The target was a DUF1993 domain-containing protein from Alphaproteobacteria: MIENPNFDDVPISSIEHYLDQSGKLLEIVTQRPDAADLLAVQLAPDTFDTGFHLAVAIQFAARAVCIPGGATVPEIIEPYSITSLHALHREVLEALDNAPSIHWTSKVSHVAGNAHLTQTTADYVLRFAFPNMLFHLSQAYAGLRLSGLPIGKADFDGLHEY

The starting binder was a nanobody, numbered here sequentially along its chain: QVKLEESGGGLVQAGGSLRLSCAASGRGLRFYDFGWFRQTPGKERELVAAISNEGDITHYADSVKGRFTISRDNAKSTVYLQMNSLKPEDTAVYYCAAKRLFYPYPYWGPGTQVTVSS

The predicted pose of the binder on its target:
């Protein structure tokens, strides 16, 4: 079912698309007997694991859509297990369903690491939140690939066919 | 919030046809799978037909296969159930439901009565 979209909705529908893709990747991991080991994979010793990257990617979808209208964002609950990641994914889907309308010129104040930022909502969503969602989703994808999962770009973007 | 509203139910003679409609509203409807369920008094709801978010995968209960067709019209935000060759045992309240991915159906319409007379 497709709504009658307008250009103001495209950023939100793109975030929703990749939220779905994160769920599909999580489903692939869920079907594996070694799921816990897959979630524990690190691309380098000083980096966060695949489970962390999935959790943060999923949460960034809610940060992108919910924070501009002042709605709460589901909290990440450790450990990053199959159970907790599915719970988070469902909670974020519900949060997006209930999110207030976005006013693209309004201001968002937030923190990135030690940086205190104020951006328009458009700049917040398109320059900060959505790219960070994709960054973490890509890191999770890479960890799964490193682990030998036979996934490809179609599993990441849901658009490629081979 | 996804909201669902069924229409098109009513009384029909055995062998006849009805088309049920489910009007959907809410954000991100294109990402939802939809299903039609039915319930007779004293029994649990049963899945009758389901359609994937892309519209490319459908599923039917054995009791309706070949007689019922589920479809969706993205431009109208509407899901349909075409019911042909109706039988008295198809008499039930029919519910539209929506879900996302592998999660259970969280969204339901209020239902529409279908009565098939012999």
């Amino acid at each position: 079912m497709i709504e009658n979209p307008n250009f103001d909705d495209v950023p939100i529908s793109s975030i929703e698309h990749y939220l779905d893709q994160s769920g599909k990747l999580l489903e692939i991991v869920t079907q594996r007997p070694d799921a816990a080991d897959l979630l524990a994979v690190q691309l380098a010793p000083d980096t966060f694991d695949t489970g962390f990257h999935l959790a943060v990617a999923i949460q960034f979808a809610a940060r992108a859509v919910c924070i501009p209208g002042g709605a709460t964002v589901p909290e990440i609950i450790e450990p990053y297990s199959i159970t907790s990641l599915h719970a988070l994914h469902r909670e974020v889907l519900e949060a997006l369903d209930n999110a207030p309308s976005i006013h693209w010129t309004s201001k968002v104040s937030h923190v990135a690491g030690n940086a205190h930022l104020t951006q328009t909502t458009a700049d917040y969503v398109l320059r900060f939140a959505f790219p960070n969602m994709l960054f973490h989703l890509s890191q999770a994808y890479a960890g799964l690939r490193l682990s030998g999962l036979p996934i490809g770009k179609a599993d990441f973007d849901g658009l490629h066919e081979y | 919030q996804v909201k669902l509203e069924e229409s098109g139910g009513g009384l029909v003679q055995a062998g006849g046809s009805l088309r049920l409609s489910c009007a959907a509203s809410g954000r991100g409807l294109r990402f939802y799978d939809f299903g039609w369920f039915r319930q007779t008094p004293g029994k649990e709801r049963e899945l009758v037909a389901a359609i994937s978010n892309e519209g490319d995968i459908t599923h039917y209960a054995d009791s309706v296969k070949g007689r019922f067709t589920i479809s969706r019209d993205n431009a109208k935000s509407t899901v349909y159930l075409q019911m042909n060759s109706l039988k008295p045992e198809d008499t039930a309240v029919y519910y539209c439901a929506a879900k996302r991915l592998f999660y259970p159906y969280p969204y339901w319409g209020p239902g529409t009565q279908v009565t098939v007379s012999s």

The site was mostly helical. One stretch of the target presented Ser13, Glu16, His17, Asp20, Lys24 and Glu27, and another His86, His89, Arg90, Leu93 and Asp97. The nanobody met them chiefly through its CDR1 and CDR3 loops. All structures and binding outcomes described here were computed, not measured.

## Variant 1: positions 29 and 103

Leucine 29 to serine in CDR1 was paired with tyrosine 103 to phenylalanine in CDR3. Leu29 had rested on target Met1, while Tyr103 had hydrogen-bonded to His89 and lay against His89, Arg90 and Leu93. The variant scored below the starting design and had no reliable placement. Losing the tyrosine hydroxyl may have mattered, but the edits were not separated.

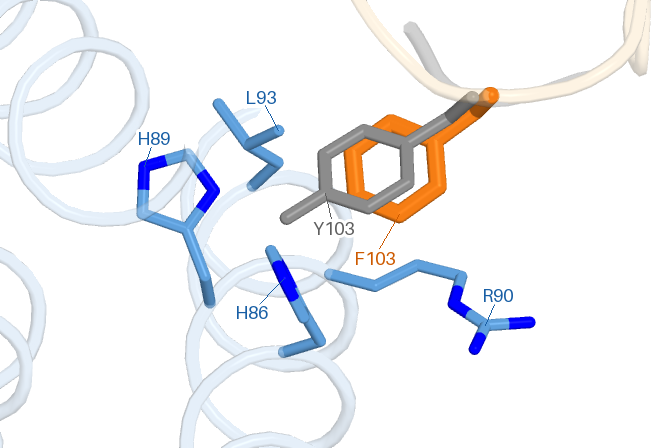
Tyrosine 103 to phenylalanine, overlaid on the earlier pose near His86, His89, Arg90 and Leu93, with the old side chain gray, the new orange and target residues blue. These views use one predicted model apiece and draw its polar contacts as dashes; the discussion ignores those that don't recur across predictions.

## Variant 2: position 28

In CDR1, where the backbone grazed target Glu16, the edit was glycine 28 to serine. It was predicted to stabilize the complex and was kept. Ser28 hydrogen-bonded to Glu16, and binder Arg100 now packed against that glutamate too. A small hydroxyl donor probably suited the nearby carboxylate.

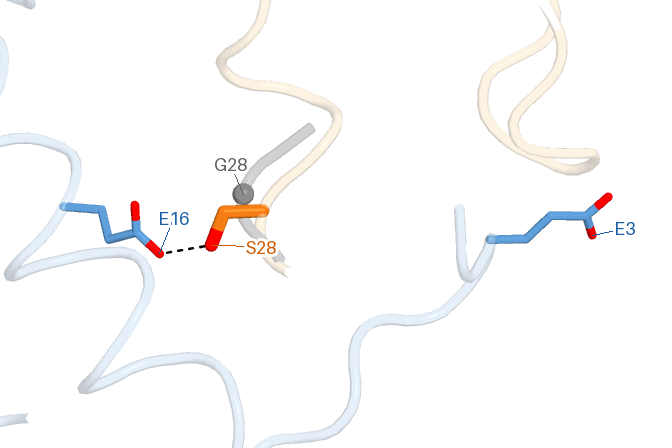
Glycine 28 to serine, with target Glu3 and Glu16.

## Variant 3: position 27

Arginine 27 to glutamate reversed a CDR1 charge in light contact with several target residues, including Glu16, Asp97, Ala99 and Pro100. The variant fell far below the best design so far, with no dependable pose. Repulsion from the target's acidic side chains was a plausible cause.

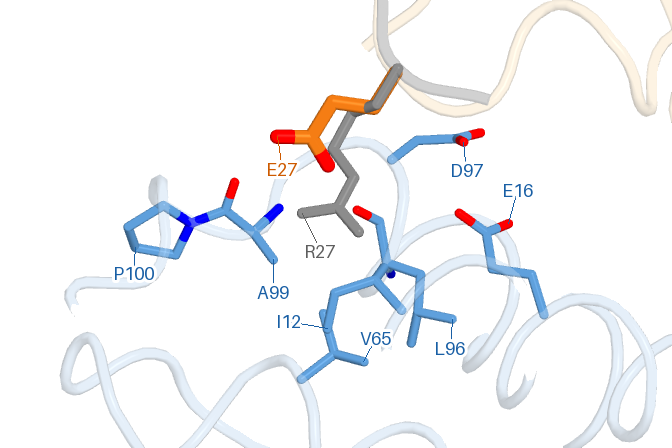
Arginine 27 to glutamate, overlaid on the earlier pose near target Glu16, Asp97, Ala99 and Pro100.

## Variant 4: positions 100 and 103

Arginine 100 to glutamine accompanied tyrosine 103 to aspartate. Arg100 had formed salt bridges with target Glu16 and Asp20, and Tyr103 by now hydrogen-bonded to both His86 and His89. The pair was predicted to destabilize the complex greatly, leaving the pose uncertain. Either the lost charge or the lost ring could have been responsible.

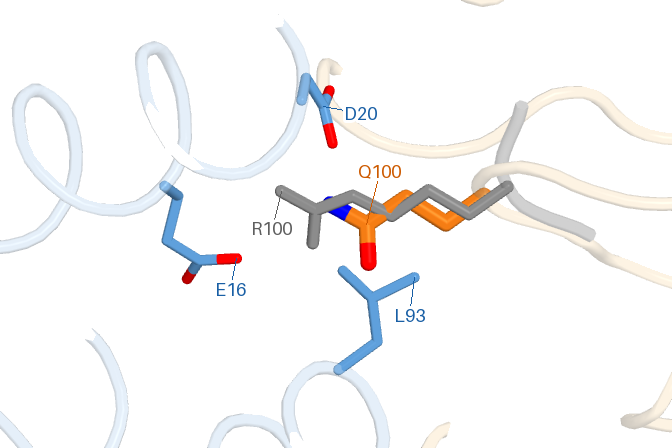
Arginine 100 to glutamine, overlaid on the earlier pose near target Glu16, Asp20 and Leu93.

## Variant 5: position 32

Tyrosine 32 to arginine replaced a CDR1 residue hydrogen-bonded to target Asp97. The variant scored level with the best design so far and was not kept. Arg32 formed a salt bridge with Asp97, but binder Arg100 lost its packing on Glu16, perhaps offsetting any gain.

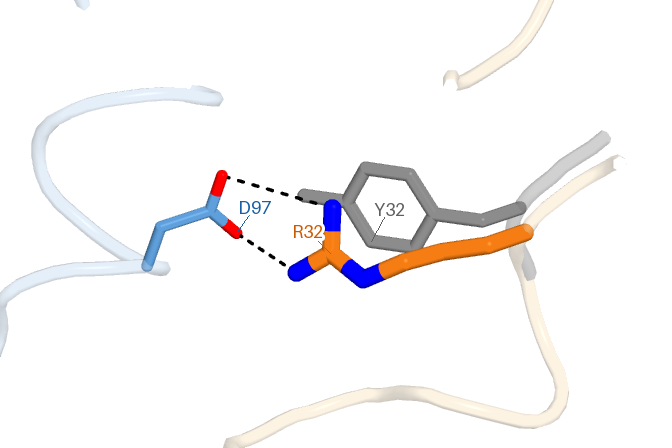
Tyrosine 32 to arginine, with target Asp97.

## Variant 6: positions 28 and 30

Serine 28 to arginine and arginine 30 to isoleucine altered CDR1 residues that had hydrogen-bonded to target Glu16 and Ser13, respectively. Together they scored below the best design so far. Arg28 made a salt bridge with Glu16, while Ile30 found no lasting partner. Binder Arg100 lost its packing and backbone hydrogen bond to Glu16, suggesting competition between the arginines, although neither edit was tested alone.

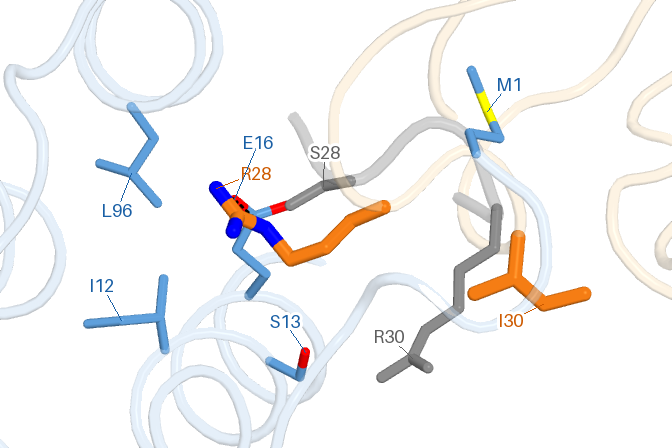
Serine 28 to arginine and arginine 30 to isoleucine, with target Ile12, Ser13 and Glu16.

## Variant 7: positions 101 and 102

Leucine 101 to tyrosine and phenylalanine 102 to tyrosine were combined in CDR3. Leu101 had lain against target Asp20 and Lys24, and Phe102 against Glu27. A large destabilization was predicted, and no trustworthy pose emerged. The added bulk or hydroxyls may have fitted poorly against the helix.

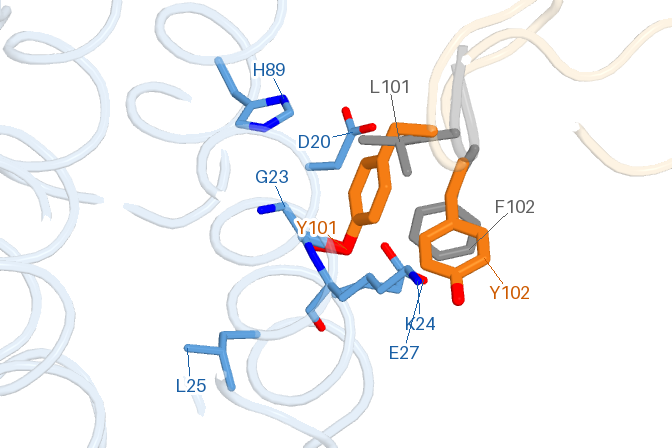
Leucine 101 and phenylalanine 102 to tyrosine, with target Asp20, Lys24 and Glu27.

## Variant 8: position 30

Arginine 30 to serine shortened the side chain that had hydrogen-bonded to target Ser13. This variant scored above the best design so far and replaced it. Ser30 made no persistent contact, so the interface did not explain the gain, though the old hydrogen bond appeared dispensable.

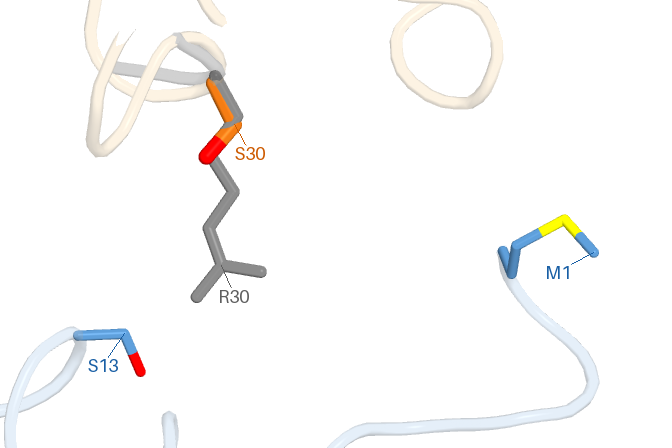
Arginine 30 to serine, with target Met1 and Ser13.

## Variant 9: position 103

Tyrosine 103 to histidine put a smaller ring where tyrosine had bonded to target His86 and His89 and leaned on Arg90 and Leu93. The variant scored far below the best design so far and could not be placed with confidence. Histidine probably lacked the reach to combine that packing with those hydrogen bonds.

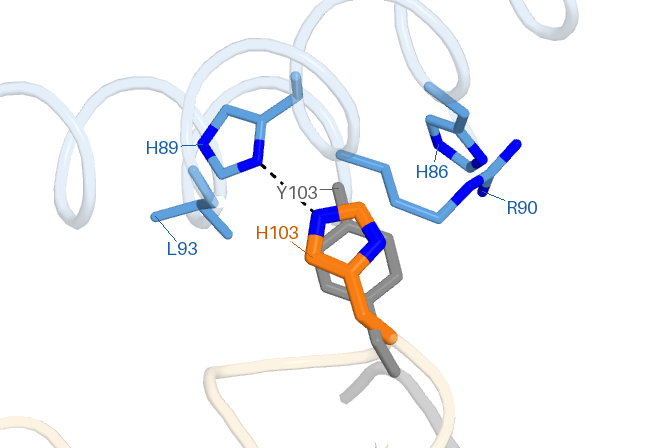
Tyrosine 103 to histidine, with target His86, His89, Arg90 and Leu93.

## Variant 10: positions 32 and 103

Tyrosine 32 to arginine, facing target Asp97, came with tyrosine 103 to glutamate, facing His86, His89, Arg90 and Leu93. The combination was predicted to destabilize the complex severely, and its pose was unresolved. Since Arg32 alone had been neutral earlier, suspicion fell on Glu103, which offered no ring for packing.

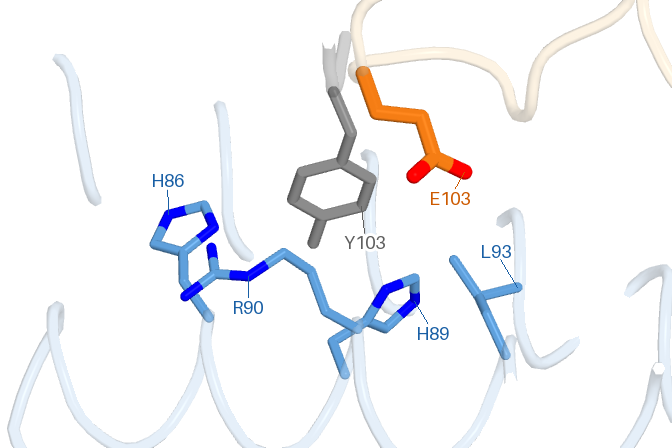
Tyrosine 103 to glutamate, with target His86, His89, Arg90 and Leu93.

## Variant 11: position 107

Tyrosine 107 to asparagine changed a CDR3 residue hydrogen-bonded to target Asp97. The result lay well below the best design so far. Asn107 held no stable contact with the target. Although asparagine can donate hydrogen bonds, it was probably too short here.

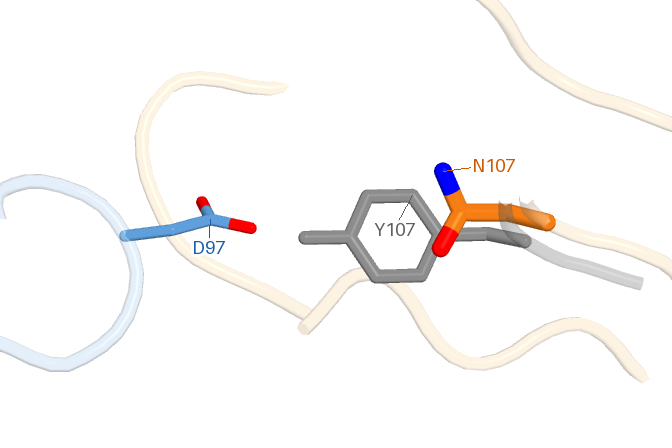
Tyrosine 107 to asparagine, with target Asp97.

## Variant 12: position 31

Phenylalanine 31 to leucine exchanged a CDR1 ring that had covered target Ser13, Glu16 and His17. Strong destabilization was predicted, with no convincing pose. Leucine remained hydrophobic, so the ring's breadth and flatness were probably what suited this patch.

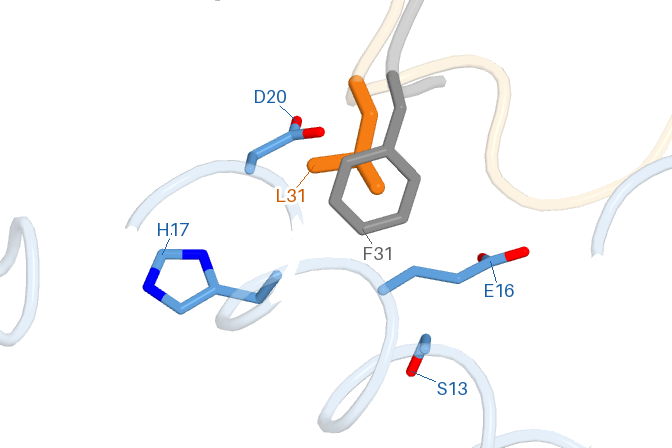
Phenylalanine 31 to leucine, with target Ser13, Glu16, His17 and Asp20.

## Variant 13: positions 29 and 32

Leucine 29 to phenylalanine joined tyrosine 32 to arginine. Leu29 no longer touched the target consistently, and Tyr32 hydrogen-bonded to target Asp97. The pair scored above the best design so far, and both edits were carried forward. Arg32 formed a salt bridge with Asp97, while Phe29 had no regular partner. In the binder's framework, Val2 gained packing on Asp97 and Gln1 lost its backbone hydrogen bond to it. Arg32 had been neutral before Ser30 and Phe29 were present, so its value may have depended on the surrounding loop, and neither edit could take sole credit.

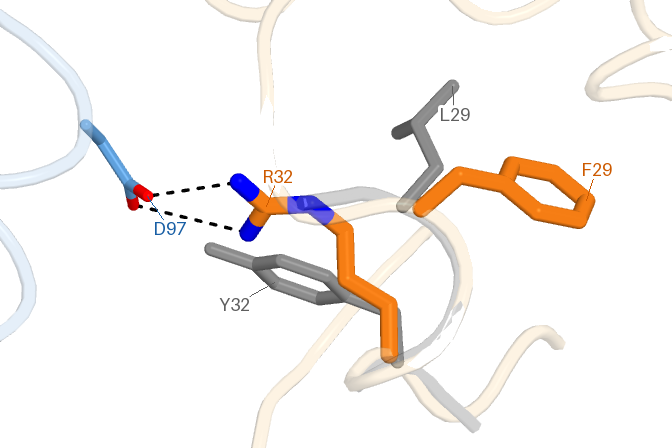
Tyrosine 32 to arginine and leucine 29 to phenylalanine, with target Asp97.

## Variant 14: positions 30 and 104

Serine 30 to proline in CDR1 was made with proline 104 to leucine in CDR3. Ser30 had only brushed target Met1, and Pro104 had grazed Arg90. The variant scored far below the best design so far. Neither new residue kept a target contact, and binder Tyr107 stopped packing on Asp97. Because proline restricts the backbone, either edit might have reshaped its loop.

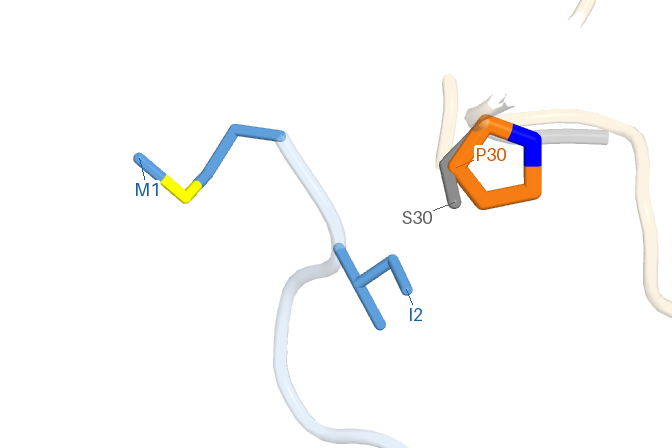
Serine 30 to proline, with target Met1 and Ile2.

## Variant 15: positions 102 and 107

Phenylalanine 102 to methionine and tyrosine 107 to threonine replaced two CDR3 rings. Phe102 had sat against target Gly23, Glu27 and His86, while Tyr107 had bonded to and packed on Asp97. These edits were predicted to destabilize the complex sharply, and no reliable pose was found. As with asparagine, shortening residue 107 might have sufficed, leaving the methionine's effect unknown.

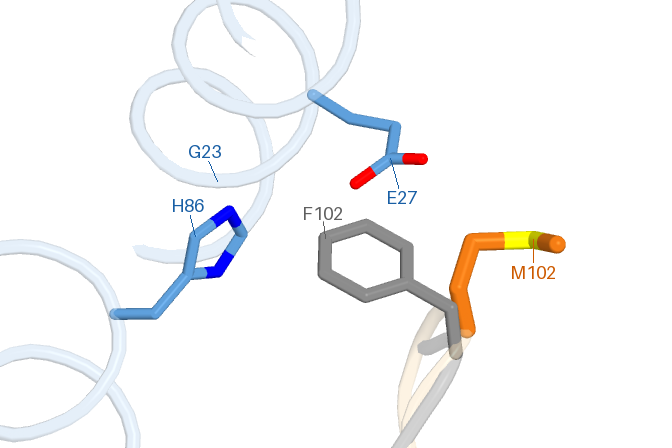
Phenylalanine 102 to methionine, with target Gly23, Glu27 and His86.

## Variant 16: position 101

Leucine 101 to lysine placed a charge where leucine had packed against target Asp20 and Lys24. The variant dropped far below the best design so far, its placement uncertain. Despite the nearby aspartate, repulsion from Lys24 or loss of compact nonpolar packing may have dominated.

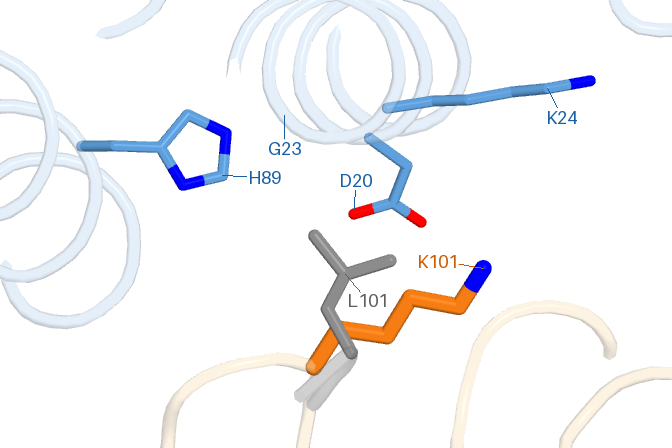
Leucine 101 to lysine, with target Asp20, Gly23, Lys24 and His89.

## The final design

Variant 13 was the best overall, carrying Ser28, Phe29, Ser30 and Arg32, all in CDR1. It scored far above the starting design, with moderate confidence in its predicted interface.

Final sequence: QVKLEESGGGLVQAGGSLRLSCAASGRSFSFRDFGWFRQTPGKERELVAAISNEGDITHYADSVKGRFTISRDNAKSTVYLQMNSLKPEDTAVYYCAAKRLFYPYPYWGPGTQVTVSS

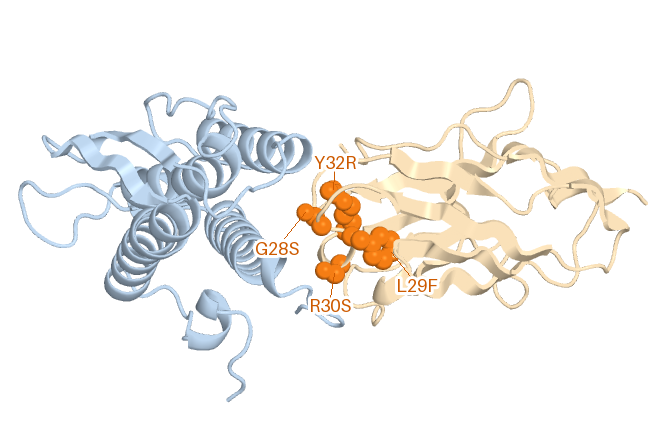
The final complex, with the target pale blue, the binder pale orange and side chains differing from the start as orange spheres.

## What the target wants

The predictions favored keeping the binder's CDR3 contacts: Arg100 paired with target Glu16 and Asp20, a compact nonpolar Leu101 against Asp20 and Lys24, and Phe102 over Gly23, Glu27 and His86. They favored tyrosine, with its reach, ring and hydroxyl, at 103 beside His86 and His89 and at 107 beside Asp97. The evidence for Arg100 and Phe102 was less direct, since they changed only in paired edits.

In CDR1, the predictions favored arginine at 27, a small hydrogen-bond donor at 28 for target Glu16, serine at 30 and an aromatic ring at 31. Arg32 opposite Asp97 gained only alongside Phe29 and Ser30. They disfavored a negative charge at 27, a positive charge at 101, and smaller replacements for the rings at 31, 103 and 107. Moving prolines and crowding Glu16 with another arginine also looked unfavorable, though only in combined edits.